# Designing a minibinder against methionine–tRNA ligase

A protein surface rich in charged side chains poses a hard chemical problem. Its polar groups are already well served by water, and a binder must replace the interactions it displaces. Here an 84-residue minibinder faced such a surface on methionine–tRNA ligase from Pseudomonadota.

Target sequence, possibly a single domain: MIMDEISIEDFIKLDLRIAKIIKAEPVEEADKLLKLELDVGSSVTKTVFAGMKKAYDAESLINKLVVCVNNLKHRKMRFGTSEGMILAAGDDDIGIFILSPDDGAIPGMQVR

Starting binder: QRFFNYELDEETAEKDFYEVNNYIAEHLSGSADLIGYAIYVAMEDGDEKLLKSQKSFIESVKSKKEKIILEELYDLALFIIRNQ

The two are predicted to dock like this:
């Protein structure tokens, strides 16, 4: 099954940024969630909830650089409001693999 | 397990969309969470095209437990969309 093609105009609607995880903690009332604070550059931070608690110890994520969807509609949950999403591949069975840039990237850099 | 998805379905999904969203966030991780959230958005918006586009992503999920959850959510969403 093949997804429909998108135009370049559709792709450029995404605001993808390099971000740094500056705080990470498990969400105790949820099986899968970590609550992350992201430095997205220019002294802007975002709270993001990510379903990777079983794959990652929260402490191990501090200072990790990630790819963030910076203009995602907020997702309101009983645990709090998620203001973005970090990109990862995989699932509980094969593992969850966070996407990270090569050395030298800094928070706020645009991803294209 | 079927009972948790069908217990959500026994309430009208129109009344409990928030609970479905919370369920997805609570129990799914990684790409499965994203697929689940796309199913939730499709259900809320009545968007059968978006829903059906998730089928191949569900099939690629290797976690047996998460795949079962997503398959049940897909079926619930399809039922709701077609009965609105």
């Amino acid at each position: 099954m093949i997804m429909d093609e998108i135009s370049i105009e559709d792709f450029i609607k995404l605001d993808l940024r390099i971000a740094k995880i500056i705080k990470a903690e498990p969400v105790e009332e949820a099986d899968k969630l970590l609550k992350l604070e992201l430095d997205v550059g220019s002294s802007v931070t975002k709270t993001v909830f990510a379903g990777m608690k079983k794959a990652y110890d929260a402490e191990s994520l501090i200072n990790k650089l990630v790819v963030c969807v910076n203009n995602l509609k907020h997702r309101k949950m009983r645990f709090g409001t998620s203001e973005g999403m970090i990109l990862a591949a995989g699932d509980d069975d094969i593992g969850i693999f966070i996407l990270s840039p090569d050395d030298g990237a800094i928070p706020g850099m645009q991803v294209r | 397990q079927r009972f948790f998805n069908y217990e959500l379905d026994e309430e009208t999904a129109e009344k409990d969309f928030y609970e479905v969203n919370n369920y997805i966030a609570e129990h799914l991780s990684g790409s499965a969470d994203l697929i689940g959230y796309a199913i939730y958005v499709a259900m809320e918006d009545g968007d059968e095209k978006l829903l059906k586009s998730q089928k191949s992503f569900i099939e690629s999920v290797k976690s047996k437990k998460e795949k079962i959850i997503l398959e049940e959510l897909y079926d619930l969403a399809l039922f709701i969309i077609r009965n609105q």

All structures and binding outcomes were computed predictions, not measurements. Each variant was built on the baseline, the best design so far, and its substitutions were carried forward only where stated.

## Helix 1 and the binder's loops

The starting binder had no reliably modelled placement on the target, so its residues had no assignable contacts. The first variant, H27W/S29E/K62S, altered helix 1 and two loop positions. According to the structural model, it decreased binding. Its placement was also uncertain, leaving the loss unexplained.

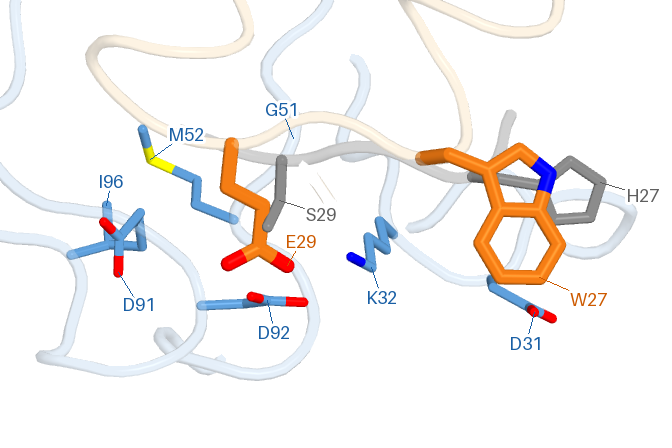
S29E and H27W are shown with old side chains gray, new ones orange, and target Asp31, Lys32, Gly51 and Asp92 among the residues in blue. These views use one predicted model apiece and draw its polar contacts as dashes; some don't hold up in repeat predictions, and the text doesn't count them.

E19R/N21R/H27Y made helix 1 more positive and added a tyrosine. The predicted verdict was worsened binding. No dependable complex emerged, and the three effects could not be separated.

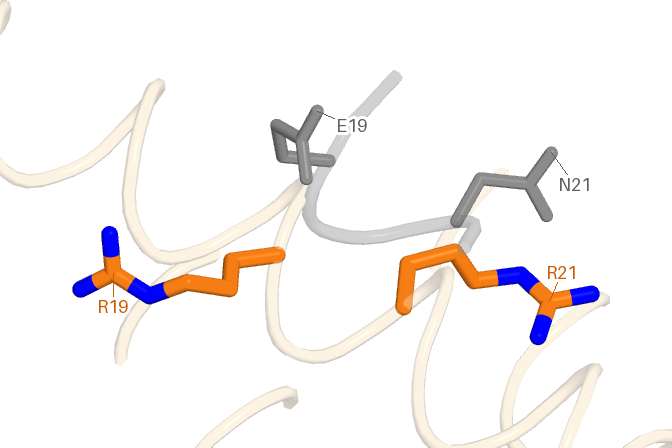
N21R and E19R are shown with the old binder laid onto the new pose and no target residue close enough to draw.

E26K reversed a single charge on helix 1. The computed consequence was weakened binding. Docking stayed unresolved, although the result suggested that this position preferred an acid to a base.

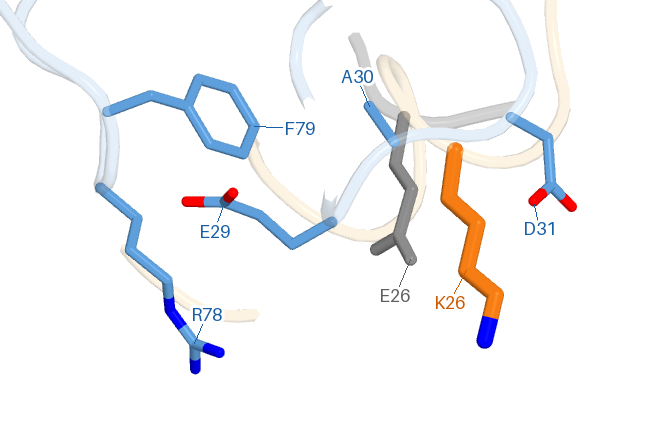
E26K is shown with target Glu29, Asp31, Arg78 and Phe79.

S63H replaced a small loop hydroxyl with an imidazole ring. Predicted binding was essentially preserved. His63 rested against target Asp92 and Asp93, apparently to little benefit.

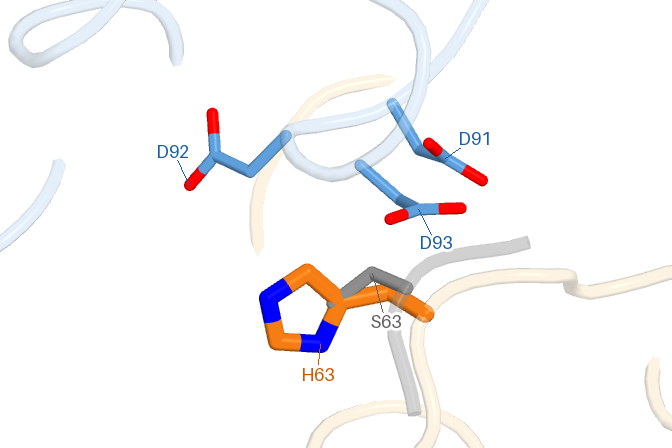
S63H is shown with target Asp91, Asp92 and Asp93.

Next came E19R/N22R/S63A, which added arginines to helix 1 and removed the loop hydroxyl. It tended to worsen modelled binding. Added positive charge on helix 1 had again accompanied a loss, but no trustworthy contacts established a cause.

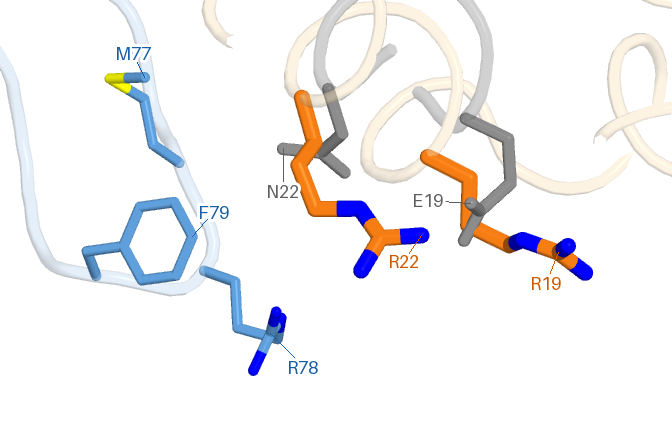
N22R and E19R are shown with target Met77, Arg78 and Phe79.

N22D turned a helix 1 amide into a similarly sized acid. Relative to the baseline, it seemed to leave predicted complex formation unaffected. The binder still lacked a clear placement.

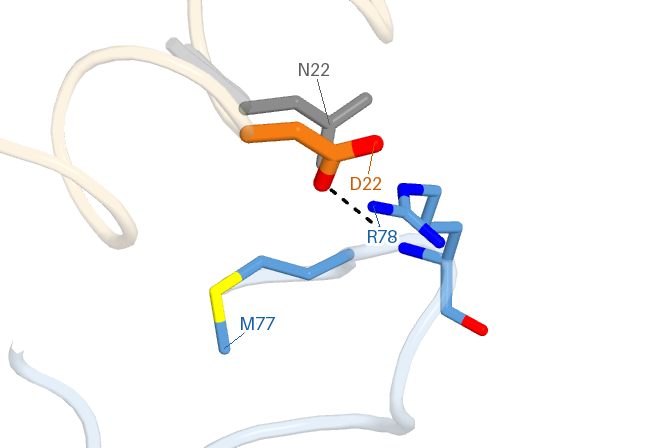
N22D is shown with target Met77 and Arg78.

## Helix 3 and the start of helix 2

D33E lengthened an acidic side chain on helix 2 by one methylene. In the model, this decreased binding. No settled geometry explained why, but keeping the charge was evidently not enough.

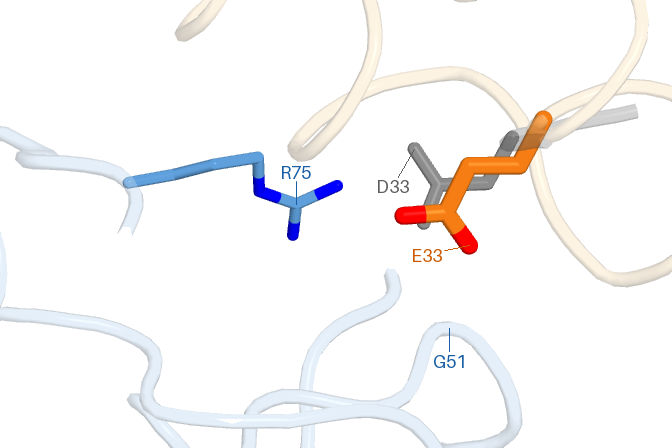
D33E is shown with target Gly51 and Arg75.

K55A cut a helix 3 lysine back to a methyl group. The computed verdict was steady binding. Ala55 made no persistent contact with the target, consistent with a position outside the interface.

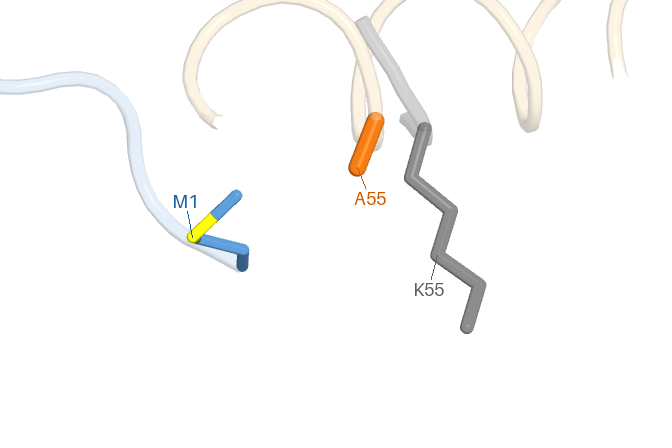
K55A is shown with target Met1.

D33Q exchanged the helix 2 aspartate for a longer, neutral amide. The predicted consequence was weaker binding, again without a reliable complex. Since glutamate had also lost ground, aspartate's short reach may have mattered.

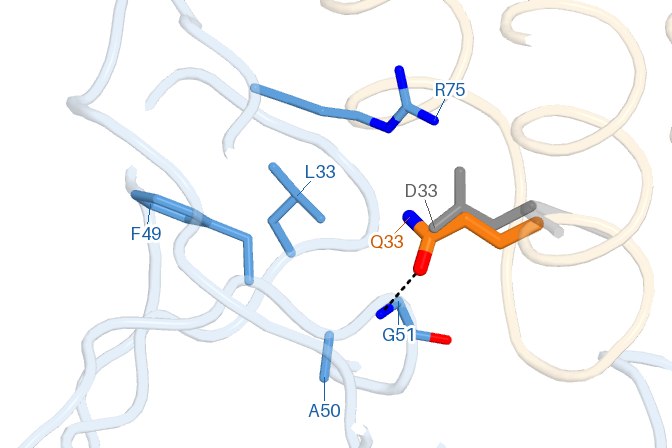
D33Q is shown with target Leu33, Phe49, Gly51 and Arg75.

G30N put an amide side chain in place of a glycine at the start of helix 2. Predicted binding was greatly improved, and this variant became the baseline. In the now well-defined complex, Asn30 formed a backbone-to-backbone hydrogen bond with target Gly51. It also hydrogen-bonded to the backbone of target Ala88 and Gly90 and lay against Ile96. Asparagine probably helped by supplying polar partners, and perhaps by restricting a backbone that glycine had left flexible.

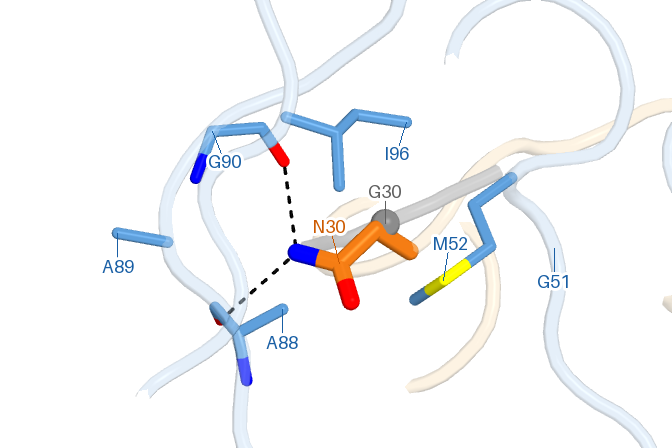
G30N is shown with target Gly51, Ala88, Gly90 and Ile96.

## The target's acidic loop and basic segment

In the new baseline, binder Tyr18 leaned on target Met77 and hydrogen-bonded to the backbone of Met77 and Arg78. Binder Glu59 had no lasting partner, and Ser63 touched target Asp93. Y18E/E59D/S63A changed all three and sharply worsened modelled binding. The defined placement disappeared. Losing the tyrosine's contacts was a plausible cause, though no variant isolated it.

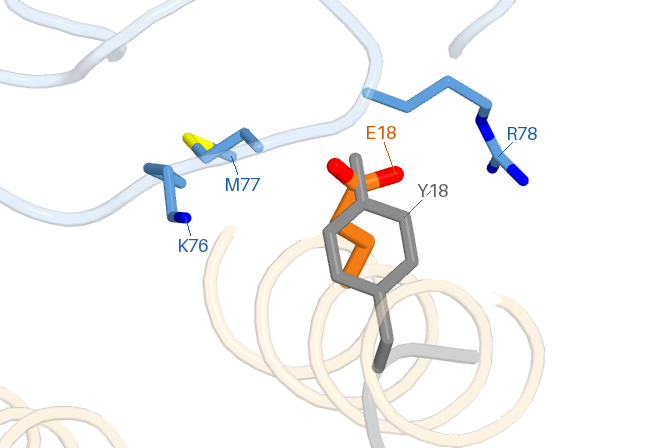
Y18E is shown with target Lys76, Met77 and Arg78.

N30L/S31P/D33S replaced the new asparagine along with Ser31, which hydrogen-bonded to the backbone of target Gly90, and Asp33, which formed a salt bridge with target Arg75. Relative to the baseline, it was predicted to disfavor complex formation.

Leu30 kept the backbone bond to target Gly51. Pro31, lacking both a hydroxyl and a backbone NH, merely nestled against target Ala88 through Gly90 and Ile96, while Ser33 found no stable partner. Binder Tyr18 and Asn21 also lost hydrogen bonds. These polar losses probably outweighed the contacts gained elsewhere.

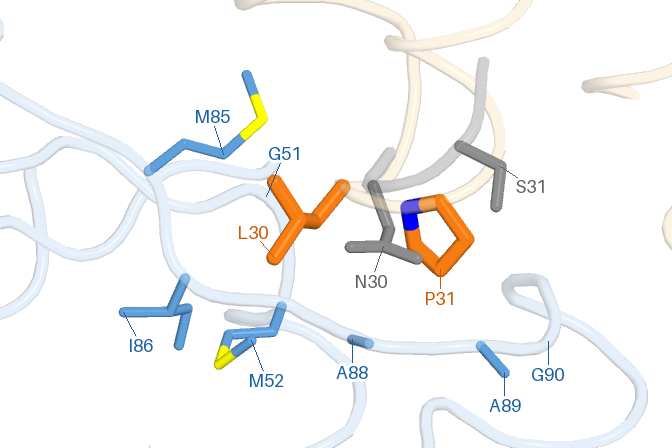
N30L and S31P are shown with target Gly51, Met52, Ile86, Ala88 and Gly90.

S63D placed a carboxylate where serine had touched target Asp93. According to the structural model, it greatly increased binding, and it joined the baseline. Asp63 itself held no consistent contact, but the binder shifted. Asn30 gained hydrogen bonds to target Lys32 and the Gly51 backbone, the backbone of binder Leu28 also reached Lys32, and binder Tyr18 lost its hold on target Met77 and Arg78.

Repulsion from the target's acidic Asp91–Asp93 loop may have favored this arrangement. The histidine and alanine tried earlier would have supplied no such push.

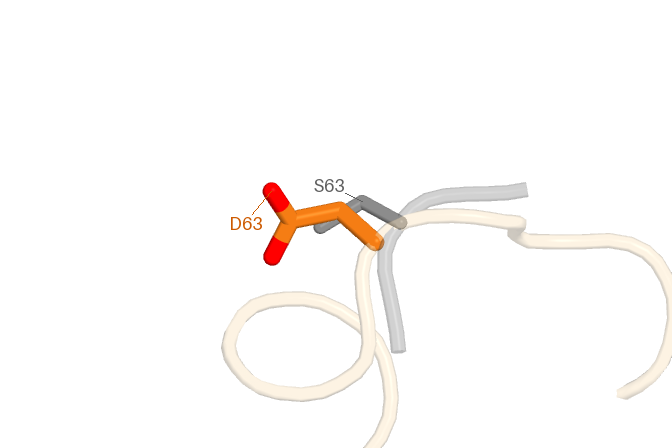
S63D is shown with the old binder laid onto the new pose and no target residue near enough to draw.

N21D/H27R/M43K added three charges. Beforehand, Asn21 hydrogen-bonded to target Arg75 and the Lys76 backbone, His27 hydrogen-bonded to target Asp31, and Met43 had no regular partner. The predicted verdict was improved binding, and all three substitutions were carried forward.

Asp21 formed a salt bridge with target Arg75. Arg27 formed another with target Asp31 and hydrogen-bonded to the Glu29 backbone, while Lys43 stayed unengaged. Binder Glu19 also paired with target Arg78, and binder Glu26 gained a backbone bond to target Lys32. Matching local charges likely helped, although no single substitution could take the credit.

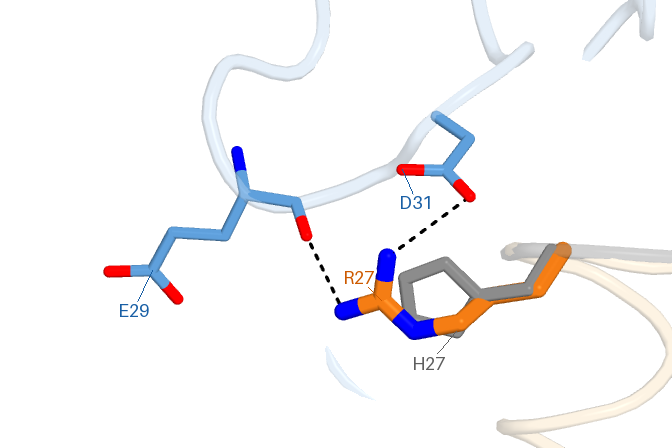
H27R is shown with target Glu29 and Asp31.

## The helix faces along the basic segment

Y40I replaced a helix 2 tyrosine that lay against target Arg75 and hydrogen-bonded to the Lys76 backbone. The computed consequence was much weaker binding, and the binder could no longer be placed reliably. Isoleucine offers neither a flat ring nor a hydroxyl, and either loss could have been responsible.

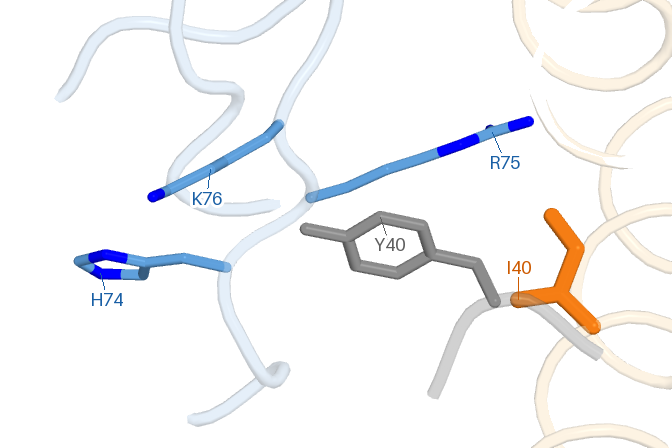
Y40I is shown with target His74, Arg75 and Lys76.

N22L/D45H/S56M spanned three helices. Asn22 had touched target Met77 and Arg78 and hydrogen-bonded to the latter's backbone. Asp45 had formed a salt bridge with target Lys73, and Ser56 had grazed target Met1. Predicted binding was severely impaired. All three replacements sat against the same neighbors, but the hydrogen bond and salt bridge were gone, suggesting that packing could not replace polar pairing.

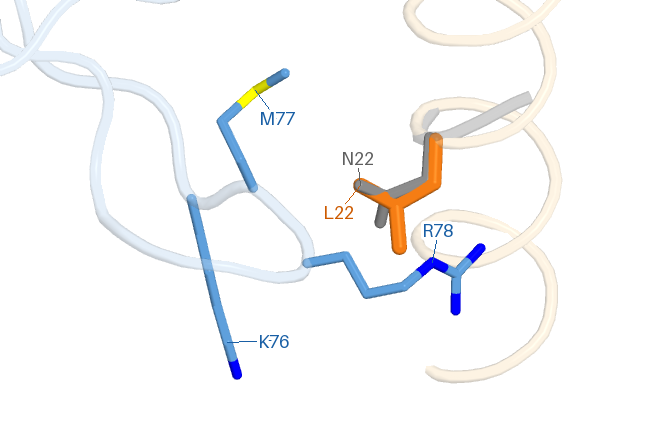
N22L is shown with target Lys76, Met77 and Arg78.

## The end of helix 1 and its adjoining loop

E26N shortened and neutralized a glutamate that formed a salt bridge with target Arg78, contacted Ala30 and Phe79, and made backbone-to-backbone bonds with Asp31 and Lys32. It tended to worsen computed binding. Asn26 reached only target Ala30 and Asp31, and binder Arg27 and Ser29 lost hydrogen bonds. Together with E26K, this pointed to a need for an acid able to reach target Arg78.

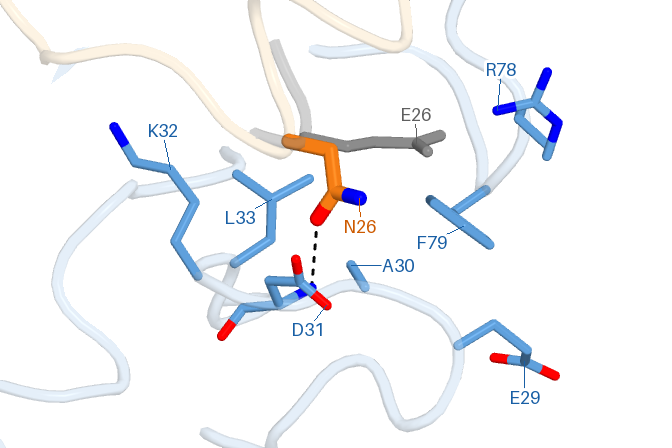
E26N is shown with target Ala30, Asp31, Lys32, Arg78 and Phe79.

L28A trimmed a loop leucine whose backbone hydrogen-bonded to target Lys32. Relative to the baseline, it seemed to leave modelled complex formation unaffected. Ala28 only brushed that lysine, so neither the bond nor leucine's bulk appeared essential.

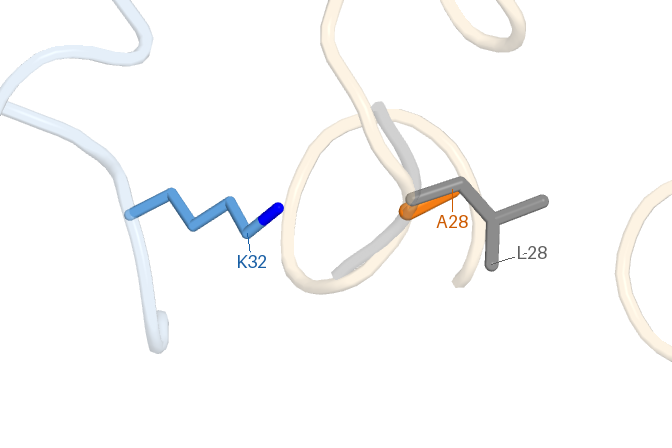
L28A is shown with target Lys32.

## The whole interface

The best design carried N21D/H27R/G30N/M43K/S63D. It was predicted to bind far better than the starting binder, through a confidently modelled interface.

Final binder: QRFFNYELDEETAEKDFYEVDNYIAERLSNSADLIGYAIYVAKEDGDEKLLKSQKSFIESVKDKKEKIILEELYDLALFIIRNQ

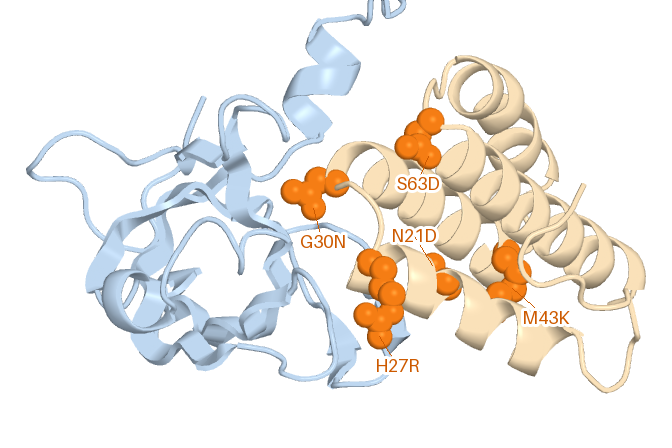
The final complex is shown with the target pale blue, the binder pale orange, and side chains that differ from the start as orange spheres.

The predictions favor a binder that matches this target's charges locally. Binder acids face the basic segment, with Glu19 and Glu26 at target Arg78, Asp21 and Asp33 at target Arg75, and Asp45 at target Lys73. Binder Arg27 supplies the opposite charge for target Asp31.

They also favor asparagines at binder positions 22 and 30 for hydrogen bonding to the target's backbone, and tyrosines at 18, 37 and 40 for packing around target Arg75 and Met77. Aspartate is preferred at position 63, apparently for its effect on orientation, while positions 28 and 55 tolerate alanine.

The predictions argue against lengthening Asp33, removing the acid at 26, or adding positive charge along positions 19 to 22. They also discourage trading hydrogen-bonding side chains, especially Tyr40, for purely hydrophobic ones.